# Side-chain preferences of a nanobody modelled against a VapC family toxin

## The target and its site

The target is a VapC family toxin from a type II toxin-antitoxin system of Acidobacteriaceae.

Target sequence: MRVLLDTQVVYIAAGLGGTELPKNVREVMQDPGTESCLSSASVMEIAIKNVLSEAHTRQAVLDLRVTIIPFEPRHAYRLFSLPPHHRDPFDRMLIATALAEDVPLASGDRVFRRYKGLQVLWR

The binder is a nanobody (VHH) of 122 residues.

Starting sequence: QVQLQESGGGLVQAGGSLRLSCAASGTTLSTYHAGWYRQAPGKEREFVATIVFIGVTKYADSVKGRFTISRDNAKNTVYLQMNSLKPEDTAVYYCAVVAFGRSNLKNDYEYWGQGTQVTVSS

Predicted structure:
């Protein structure tokens, strides 16, 4: 199973997000049959917002067994068809990526459920 | 089944140093947050230090600059290096761990060690 992680899931998993991940999200991420994916857009978001150092970001990728997915032109072109439910460009990039890759997005943001065809993994 | 075993405690003179170890079995600690807590006679258990699985650390004000928490994932072990020890550091020291995505506050740790005594003489 492939799953795309919202940037905030990395913070919560690391104990820095001020809440807990739902049990089903933790179980999916721990399952050896799961490919946990993080967009390079999320790495860029972490760097721009200065939430984690580069060293801590690389450590999280390693320890959570995360695969980095490059943000590609086909993800970018998908943005043209996204309804304007979000203003944050990083959120929009993640939604476009999840739709283009046809994979669930792990996120606690309830607005993500408003996008047709987006499977949201939470609870 | 996760088990934690502390070692490295003992009697030391004020100004001395000790290194506590917390070895885990039954799981791999690489995706666990770890912490050290201590309890002096007649007092409540208090926070000493924590290290989240990605390596971010926090310390109680009373130990900052003197104590260092670290981990060695190859040895599945968490450490507390205690320098410039004072008599008020005398306590039983406990390690505790909690899986990623869980809270790493005192009451939310999943597994605790049995404790190791540290006694600092004047």
């Amino acid at each position: 199973m492939r799953v795309l992680l919202d940037t905030q899931v990395v913070y919560i998993a690391a104990g820095l997000g001020g809440t807990e991940l739902p049990k089903n999200v933790r179980e999916v991420m721990q399952d050896p049959g799961t490919e946990s994916c993080l967009s390079s857009a999320s790495v860029m978001e972490i760097a721009i917002k200065n939430v984690l150092s580069e060293a801590h970001t690389r450590q999280a990728v390693l320890d959570l067994r995360v695969t980095i997915i490059p943000f590609e032109p086909r993800h970018a072109y998908r943005l043209f068809s996204l309804p304007p439910h979000h203003r944050d460009p990083f959120d929009r990039m993640l939604i476009a990526t999840a739709l283009a890759e046809d994979v669930p997005l792990a996120s606690g943001d309830r607005v993500f459920r408003r996008y047709k065809g987006l499977q949201v993994l939470w609870r | 089944q996760v088990q934690l075993q502390e070692s490295g405690g003992g009697l030391v003179q004020a100004g001395g140093s000790l290194r506590l170890s917390c070895a885990a079995s039954g799981t791999t600690l690489s995706t666990y947050h770890a912490g050290w807590y201590r309890q002096a006679p007649g007092k409540e258990r208090e926070f000493v230090a924590t290290i989240v699985f990605i390596g971010v650390t926090k310390y109680a004000d009373s130990v900052k600059g003197r104590f260092t928490i670290s981990r060695d994932n190859a040895k599945n072990t968490v450490y507390l290096q205690m320098n410039s020890l004072k008599p008020e550091d005398t306590a039983v020291y406990y390690c505790a761990v909690v899986a990623f995505g869980r809270s790493n506050l005192k009451n939310d740790y999943e597994y605790w060690g049995q404790g190791t005594q540290v006694t600092v003489s004047s």

Residues are numbered sequentially along each chain, not by an antibody convention. All structures and binding outcomes here come from building and evaluating computer models, and none is measured.

The site is largely helical. Its nonpolar surface includes target A13, A14, L21, M29, L52, A60 and L64, accompanied by the polar or charged E20, R26, Q30, H56, Q59 and D63. In the starting design, the binder's CDR1 reaches target A13 to G15 and D63, CDR2 lies against A14 and the stretch from L52 to L64, and CDR3 meets A13, L64 and the region from E20 to Q30. Each candidate applies one or more swaps to the current lead, the best design so far, and is judged against it.

## CDR2 and CDR3 around target A13 and A14

The F100A variant is predicted to bind the target far more weakly than the starting design. Binder F100, in CDR3, rests against target A13, M29, Q30 and L64, whereas the alanine variant cannot be placed reliably on the target. A methyl group probably leaves bare much of the nonpolar surface that the phenyl ring covers. The starting design remains the current lead.

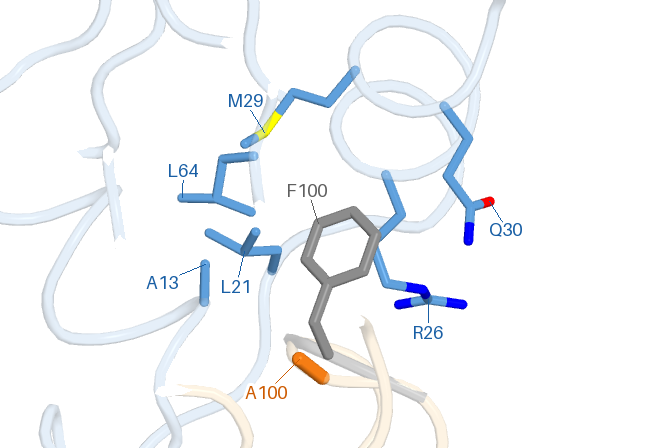
F100A laid onto the earlier design's pose, with the old side chain in gray, the new one in orange, and target residues including A13, M29, Q30 and L64 in blue. Dashes in these pictures mark polar contacts in a single prediction; the discussion ignores those that don't recur across predictions.

Introducing V52H into the binder sharply decreases its predicted affinity. This CDR2 valine touches target A14, and with histidine the model finds no dependable binding arrangement. A larger, more polar ring may fit poorly so close to the target helix, although there are no new contacts to confirm this. The valine stays.

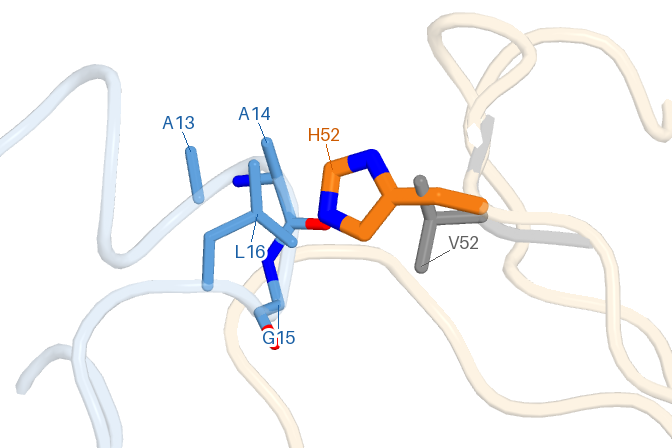
V52H superimposed on the earlier design's pose, beside target A13, A14, G15 and L16.

Predicted affinity for the V52H/F53L variant falls steeply. In the current lead, binder V52 meets target A14 while its CDR2 neighbour F53 covers target A13, A14, D63 and L64. The double variant has no trustworthy placement. Since V52H alone is enough to cause such a loss, the candidate says little about leucine at position 53, and the pair is discarded.

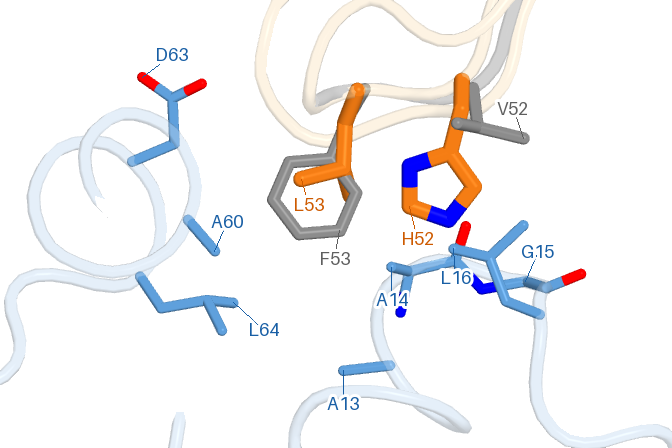
V52H/F53L laid onto the earlier design's pose, near target A13, A14, D63 and L64.

For F53L/A99W, the computed verdict is better binding. Binder L53 keeps the phenylalanine's contacts with target A13, D63 and L64 but gives up A14. In CDR3, A99 has no persistent partner, whereas W99 lies against target L21, R26, M29 and Q30. A broad indole ring suits both nonpolar side chains and the aliphatic stems of arginine and glutamine.

The nanobody also shifts on the target. Binder S30 now touches target D63 and hydrogen-bonds to its backbone, and binder T31 reaches target L64. Meanwhile, binder H33 loses its hydrogen bond to the target A13 backbone and its contacts with A14 and G15. Added burial by tryptophan is a plausible source of the gain, but this candidate cannot separate the swaps. Both pass into the current lead.

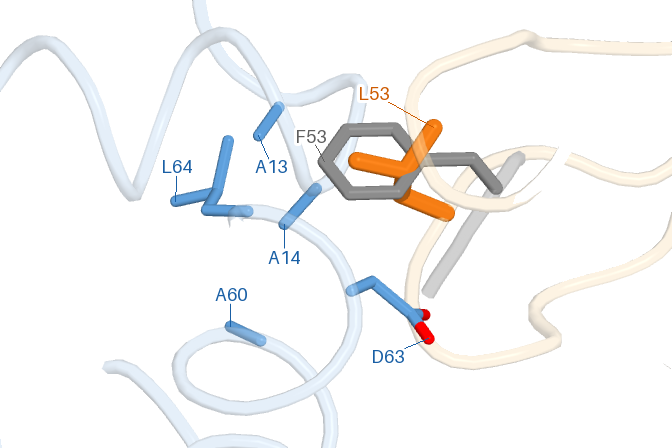
The F53L swap with target A13, A14, A60, D63 and L64.

The F100S/S103T variant is expected to bind much less well than the current lead. In the shifted arrangement, binder F100 sits in a hydrophobic patch formed by target V9, I12, A13, L21, M29 and L64, while S103, also in CDR3, only grazes target T19 and E20. The variant yields no reliable complex. Replacing the ring with a small polar serine is the likelier cause, given the F100A result, but a contribution from S103T cannot be excluded. Neither swap is kept.

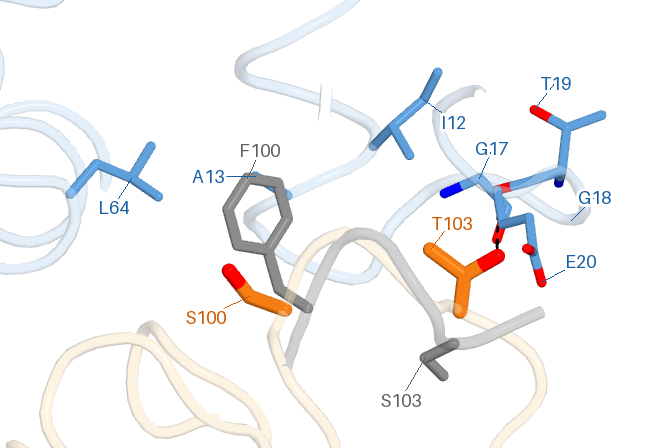
F100S/S103T with target residues including I12, A13, T19, E20 and L64.

Introducing I54A into CDR2 increases the binder's modelled affinity. Binder I54 contacts target A14, H56, Q59 and A60, and its backbone hydrogen-bonds to target D63. Alanine preserves all of this except the Q59 contact. Elsewhere, binder H33, V52 and V56 gain contacts with target A13, A14 and H56, respectively. The smaller side chain may let the loop settle more closely against the helices than a branched isoleucine allows. I54A joins F53L/A99W in the current lead.

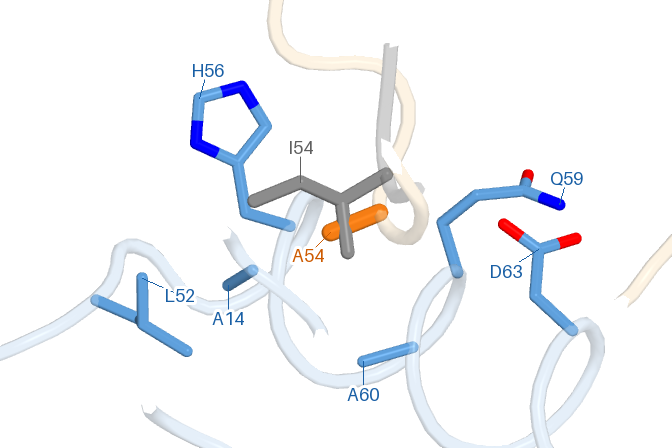
I54A with target A14, L52, H56, Q59, A60 and D63.

Predicted affinity goes down when F100A is made in this new background. Of the hydrophobic patch covered by binder F100, alanine reaches only target A13. Binder T31, H33 and V52 also lose contacts, and gains that include a hydrogen bond from binder Y32 to target Q30 and a salt bridge from binder R102 to target E20 do not compensate. The penalty is milder than in the starting design, perhaps because W99 now helps anchor CDR3, though the backgrounds also differ in CDR2. F100 is retained.

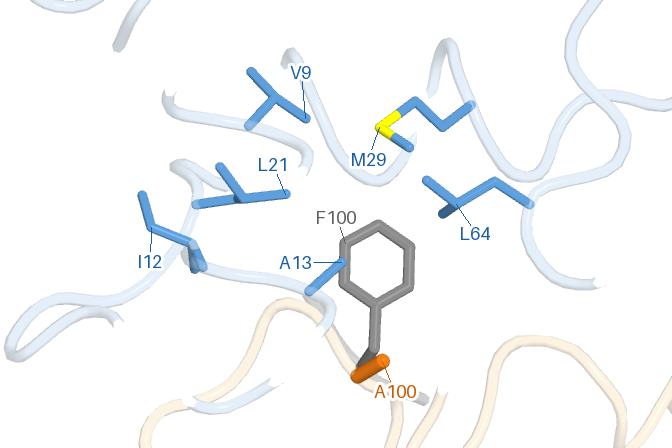
F100A with target V9, I12, A13, L21, M29 and L64.

## CDR1 near target Q30 and CDR2 along the H56 to L64 helix

For Y32D, the prediction is far weaker binding. Binder Y32, in CDR1, only brushes target Q30, and aspartate makes no lasting contact. The other losses occur at a distance: binder T31, H33 and A54 part from target L64, A13 and A14, respectively. The tyrosine's slight direct contact does not explain so large an effect. Its ring may instead support the conformation of the binding loops, which a short, charged side chain would do poorly. The swap is dropped.

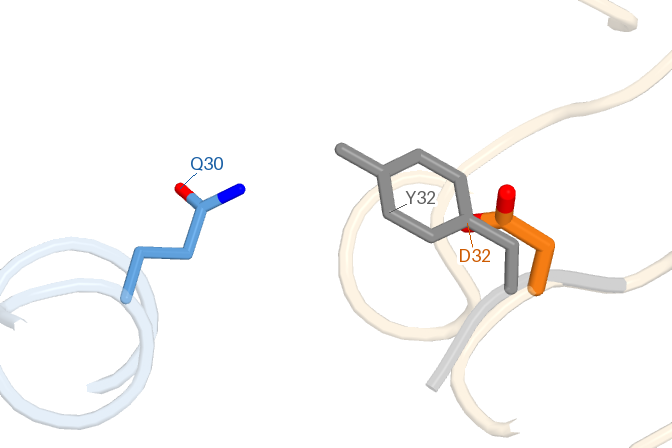
Y32D beside target Q30.

The L53Y variant binds the target far less well in the model. Binder L53 lies against target A13, D63 and L64, and with tyrosine no convincing complex emerges. Aromaticity alone is an unlikely explanation, because the starting design accommodates phenylalanine here. The added hydroxyl may be buried without a partner, or the shifted interface may no longer have room for a ring. Leucine remains.

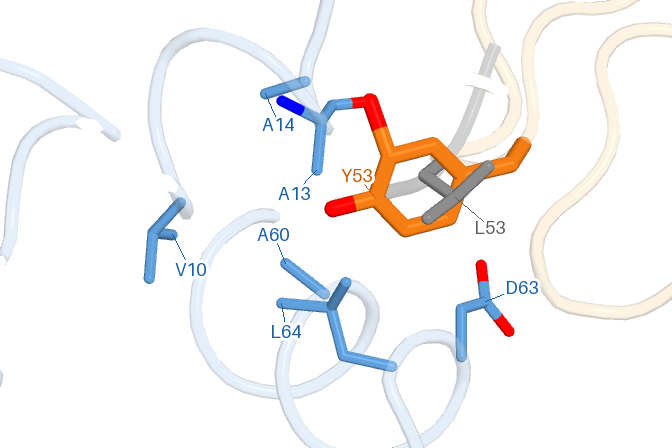
L53Y with target V10, A13, A14, A60, D63 and L64.

Introducing Y32L into the binder lowers its predicted affinity. Leucine loses the tyrosine's glancing contact with target Q30 and finds no stable replacement. Binder T31 and A54 again separate from target L64 and A14, but this time binder H33 stays on target A13. The smaller penalty relative to aspartate suggests that a nonpolar side chain supplies part of the ring's structural support. The current lead keeps Y32.

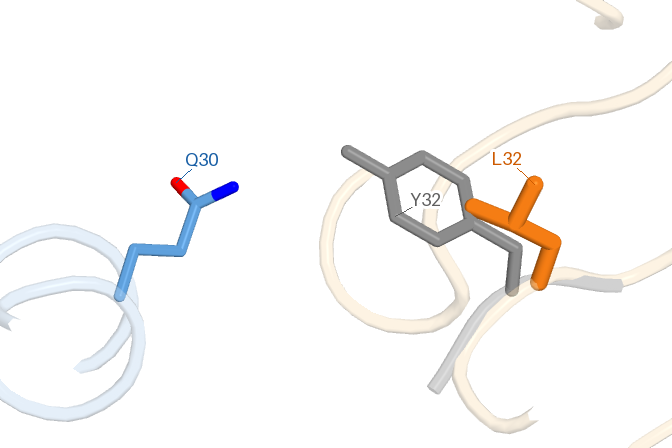
Y32L beside target Q30.

Predicted affinity for the V56Y variant goes up. Binder V56, in CDR2, touches only target H56, whereas tyrosine keeps that contact and extends to target A14 and L52. Binder V52 loses its own contact with target A14 in the exchange. The longer aromatic side chain appears to span nonpolar surface beyond the reach of valine. V56Y is carried forward with F53L/I54A/A99W.

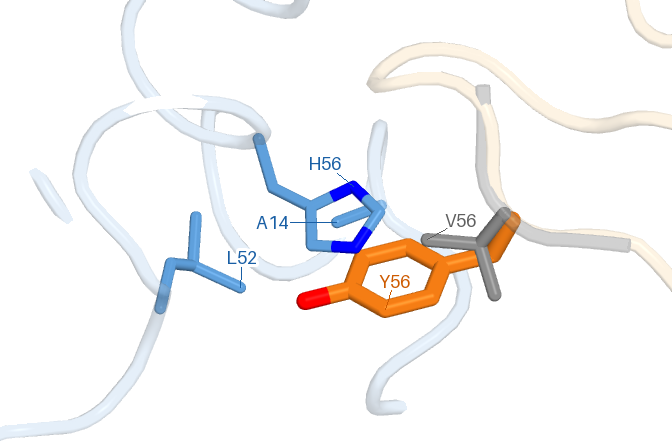
V56Y with target A14, L52 and H56.

For Y56Q, the computed verdict is much poorer binding. Glutamine retains target H56 but loses A14 and L52. Binder T31 also leaves target L64, and binder L105, in CDR3, leaves target G15 and G18. A new hydrogen bond between binder Y32 and target Q30 and a salt bridge between binder E110 and target R26 fail to offset this. Together with the valine result, this suggests that position 56 benefits from a broad nonpolar face as well as length. Y56 stays.

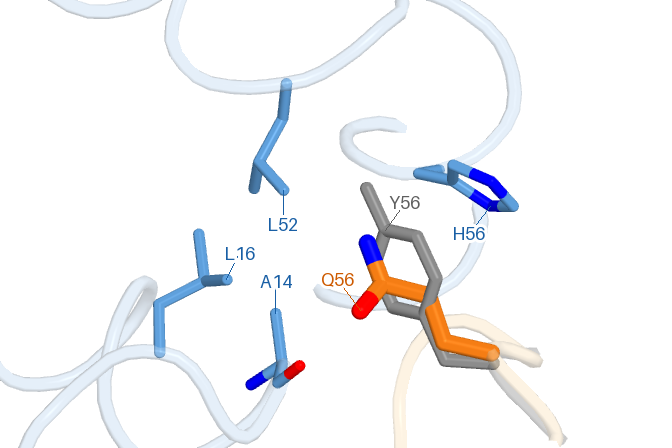
Y56Q with target A14, L16, L52 and H56.

## CDR3 and CDR1 around target M29

The W99S variant is predicted to bind far more weakly than the current lead. Where binder W99 spreads across target L21, R26, M29 and Q30, serine merely skims Q30. Binder H33, V52 and L53 gain contact with target A14, but binder S30 loses its hydrogen bond to the target D63 backbone, and binder T31 and L53 lose target L64 and A13, respectively. This single swap isolates the value of the tryptophan, which probably both buries surface and helps orient the nanobody. W99 is retained.

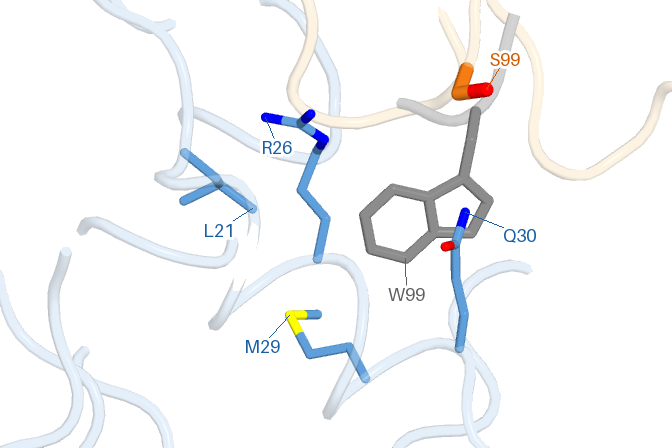
W99S with target L21, R26, M29 and Q30.

Introducing T31Y into CDR1 decreases the expected affinity. Binder T31 touches only target L64, while tyrosine contacts target M29, Q30, L64 and R65 and hydrogen-bonds to the backbones of M29 and L64. However, the hydrogen bond from binder S30 to target D63 disappears, as do the contacts of binder L105 with target G15 and G18. The bulky ring may win its local interactions by displacing other parts of the interface. The threonine is kept.

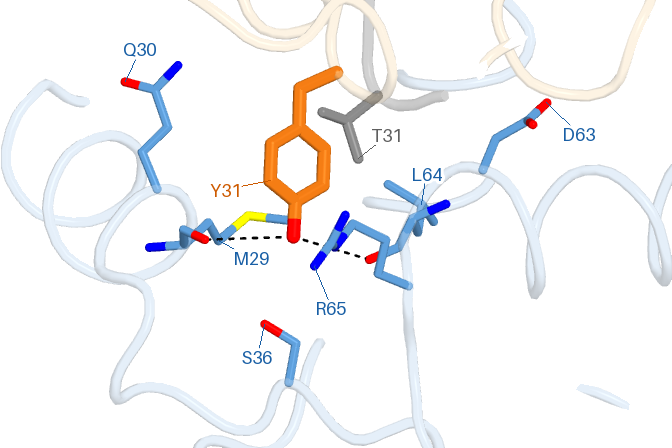
T31Y with target residues including M29, Q30, D63, L64 and R65.

Predicted affinity for the F100L/G101S variant drops sharply. In the current lead's CDR3, F100 fills the hydrophobic patch around target V9, I12 and M29, and G101 forms a backbone-to-backbone hydrogen bond with target L21. The variant cannot be positioned with confidence. Leucine may fill the patch incompletely, and serine may disfavor a backbone conformation open to glycine, but their effects cannot be told apart. Neither swap is adopted.

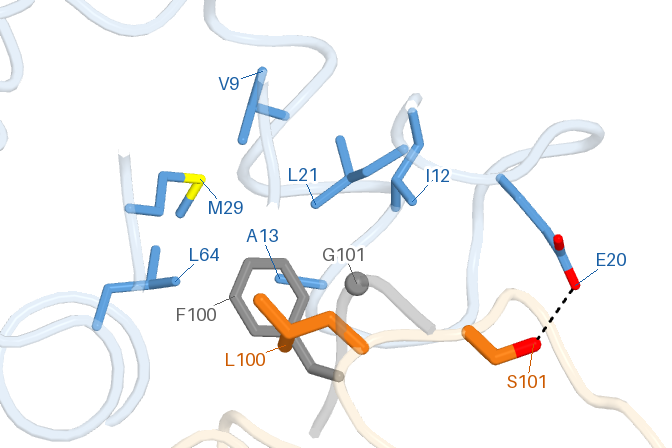
F100L/G101S with target V9, I12, A13, E20, L21, M29 and L64.

## The interface as a whole

The best design overall carries F53L/I54A/V56Y/A99W. It is predicted to bind far better than the starting nanobody, and its interface is modelled with confidence.

Final sequence: QVQLQESGGGLVQAGGSLRLSCAASGTTLSTYHAGWYRQAPGKEREFVATIVLAGYTKYADSVKGRFTISRDNAKNTVYLQMNSLKPEDTAVYYCAVVWFGRSNLKNDYEYWGQGTQVTVSS

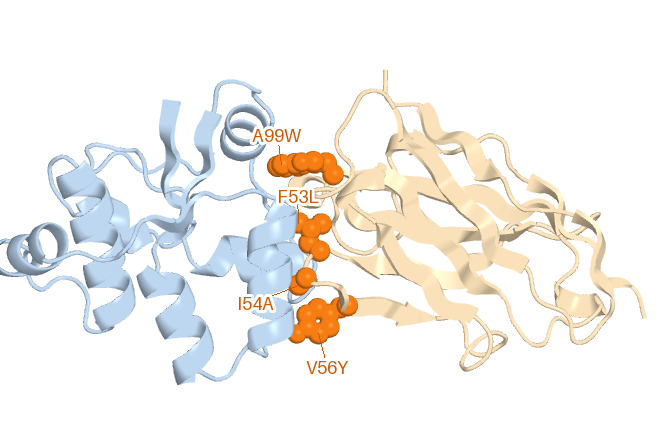
The whole final complex, with the target in pale blue, the binder in pale orange, and the side chains changed by F53L/I54A/V56Y/A99W as orange spheres.

The predictions favor a binder anchored by large aromatic side chains in CDR3: W99 across target L21, R26, M29 and Q30, and F100 in the adjoining hydrophobic patch, followed by G101 with its backbone bonded to target L21. In CDR2 they favor valine over histidine at position 52, leucine over tyrosine at 53, a small alanine at 54, and a tyrosine at 56 that reaches target A14, L52 and H56. CDR1 fares best with the compact T31 and aromatic Y32. Target D63 serves as a polar attachment point, hydrogen-bonding with binder S30, the A54 backbone and framework residue N73.

The predictions disfavor small side chains at binder positions 99 and 100, glutamine at 56, a bulky ring at 31, and loss of the ring at 32, especially to aspartate. In these models, extra hydrogen bonds and salt bridges do not repay the loss of close nonpolar packing.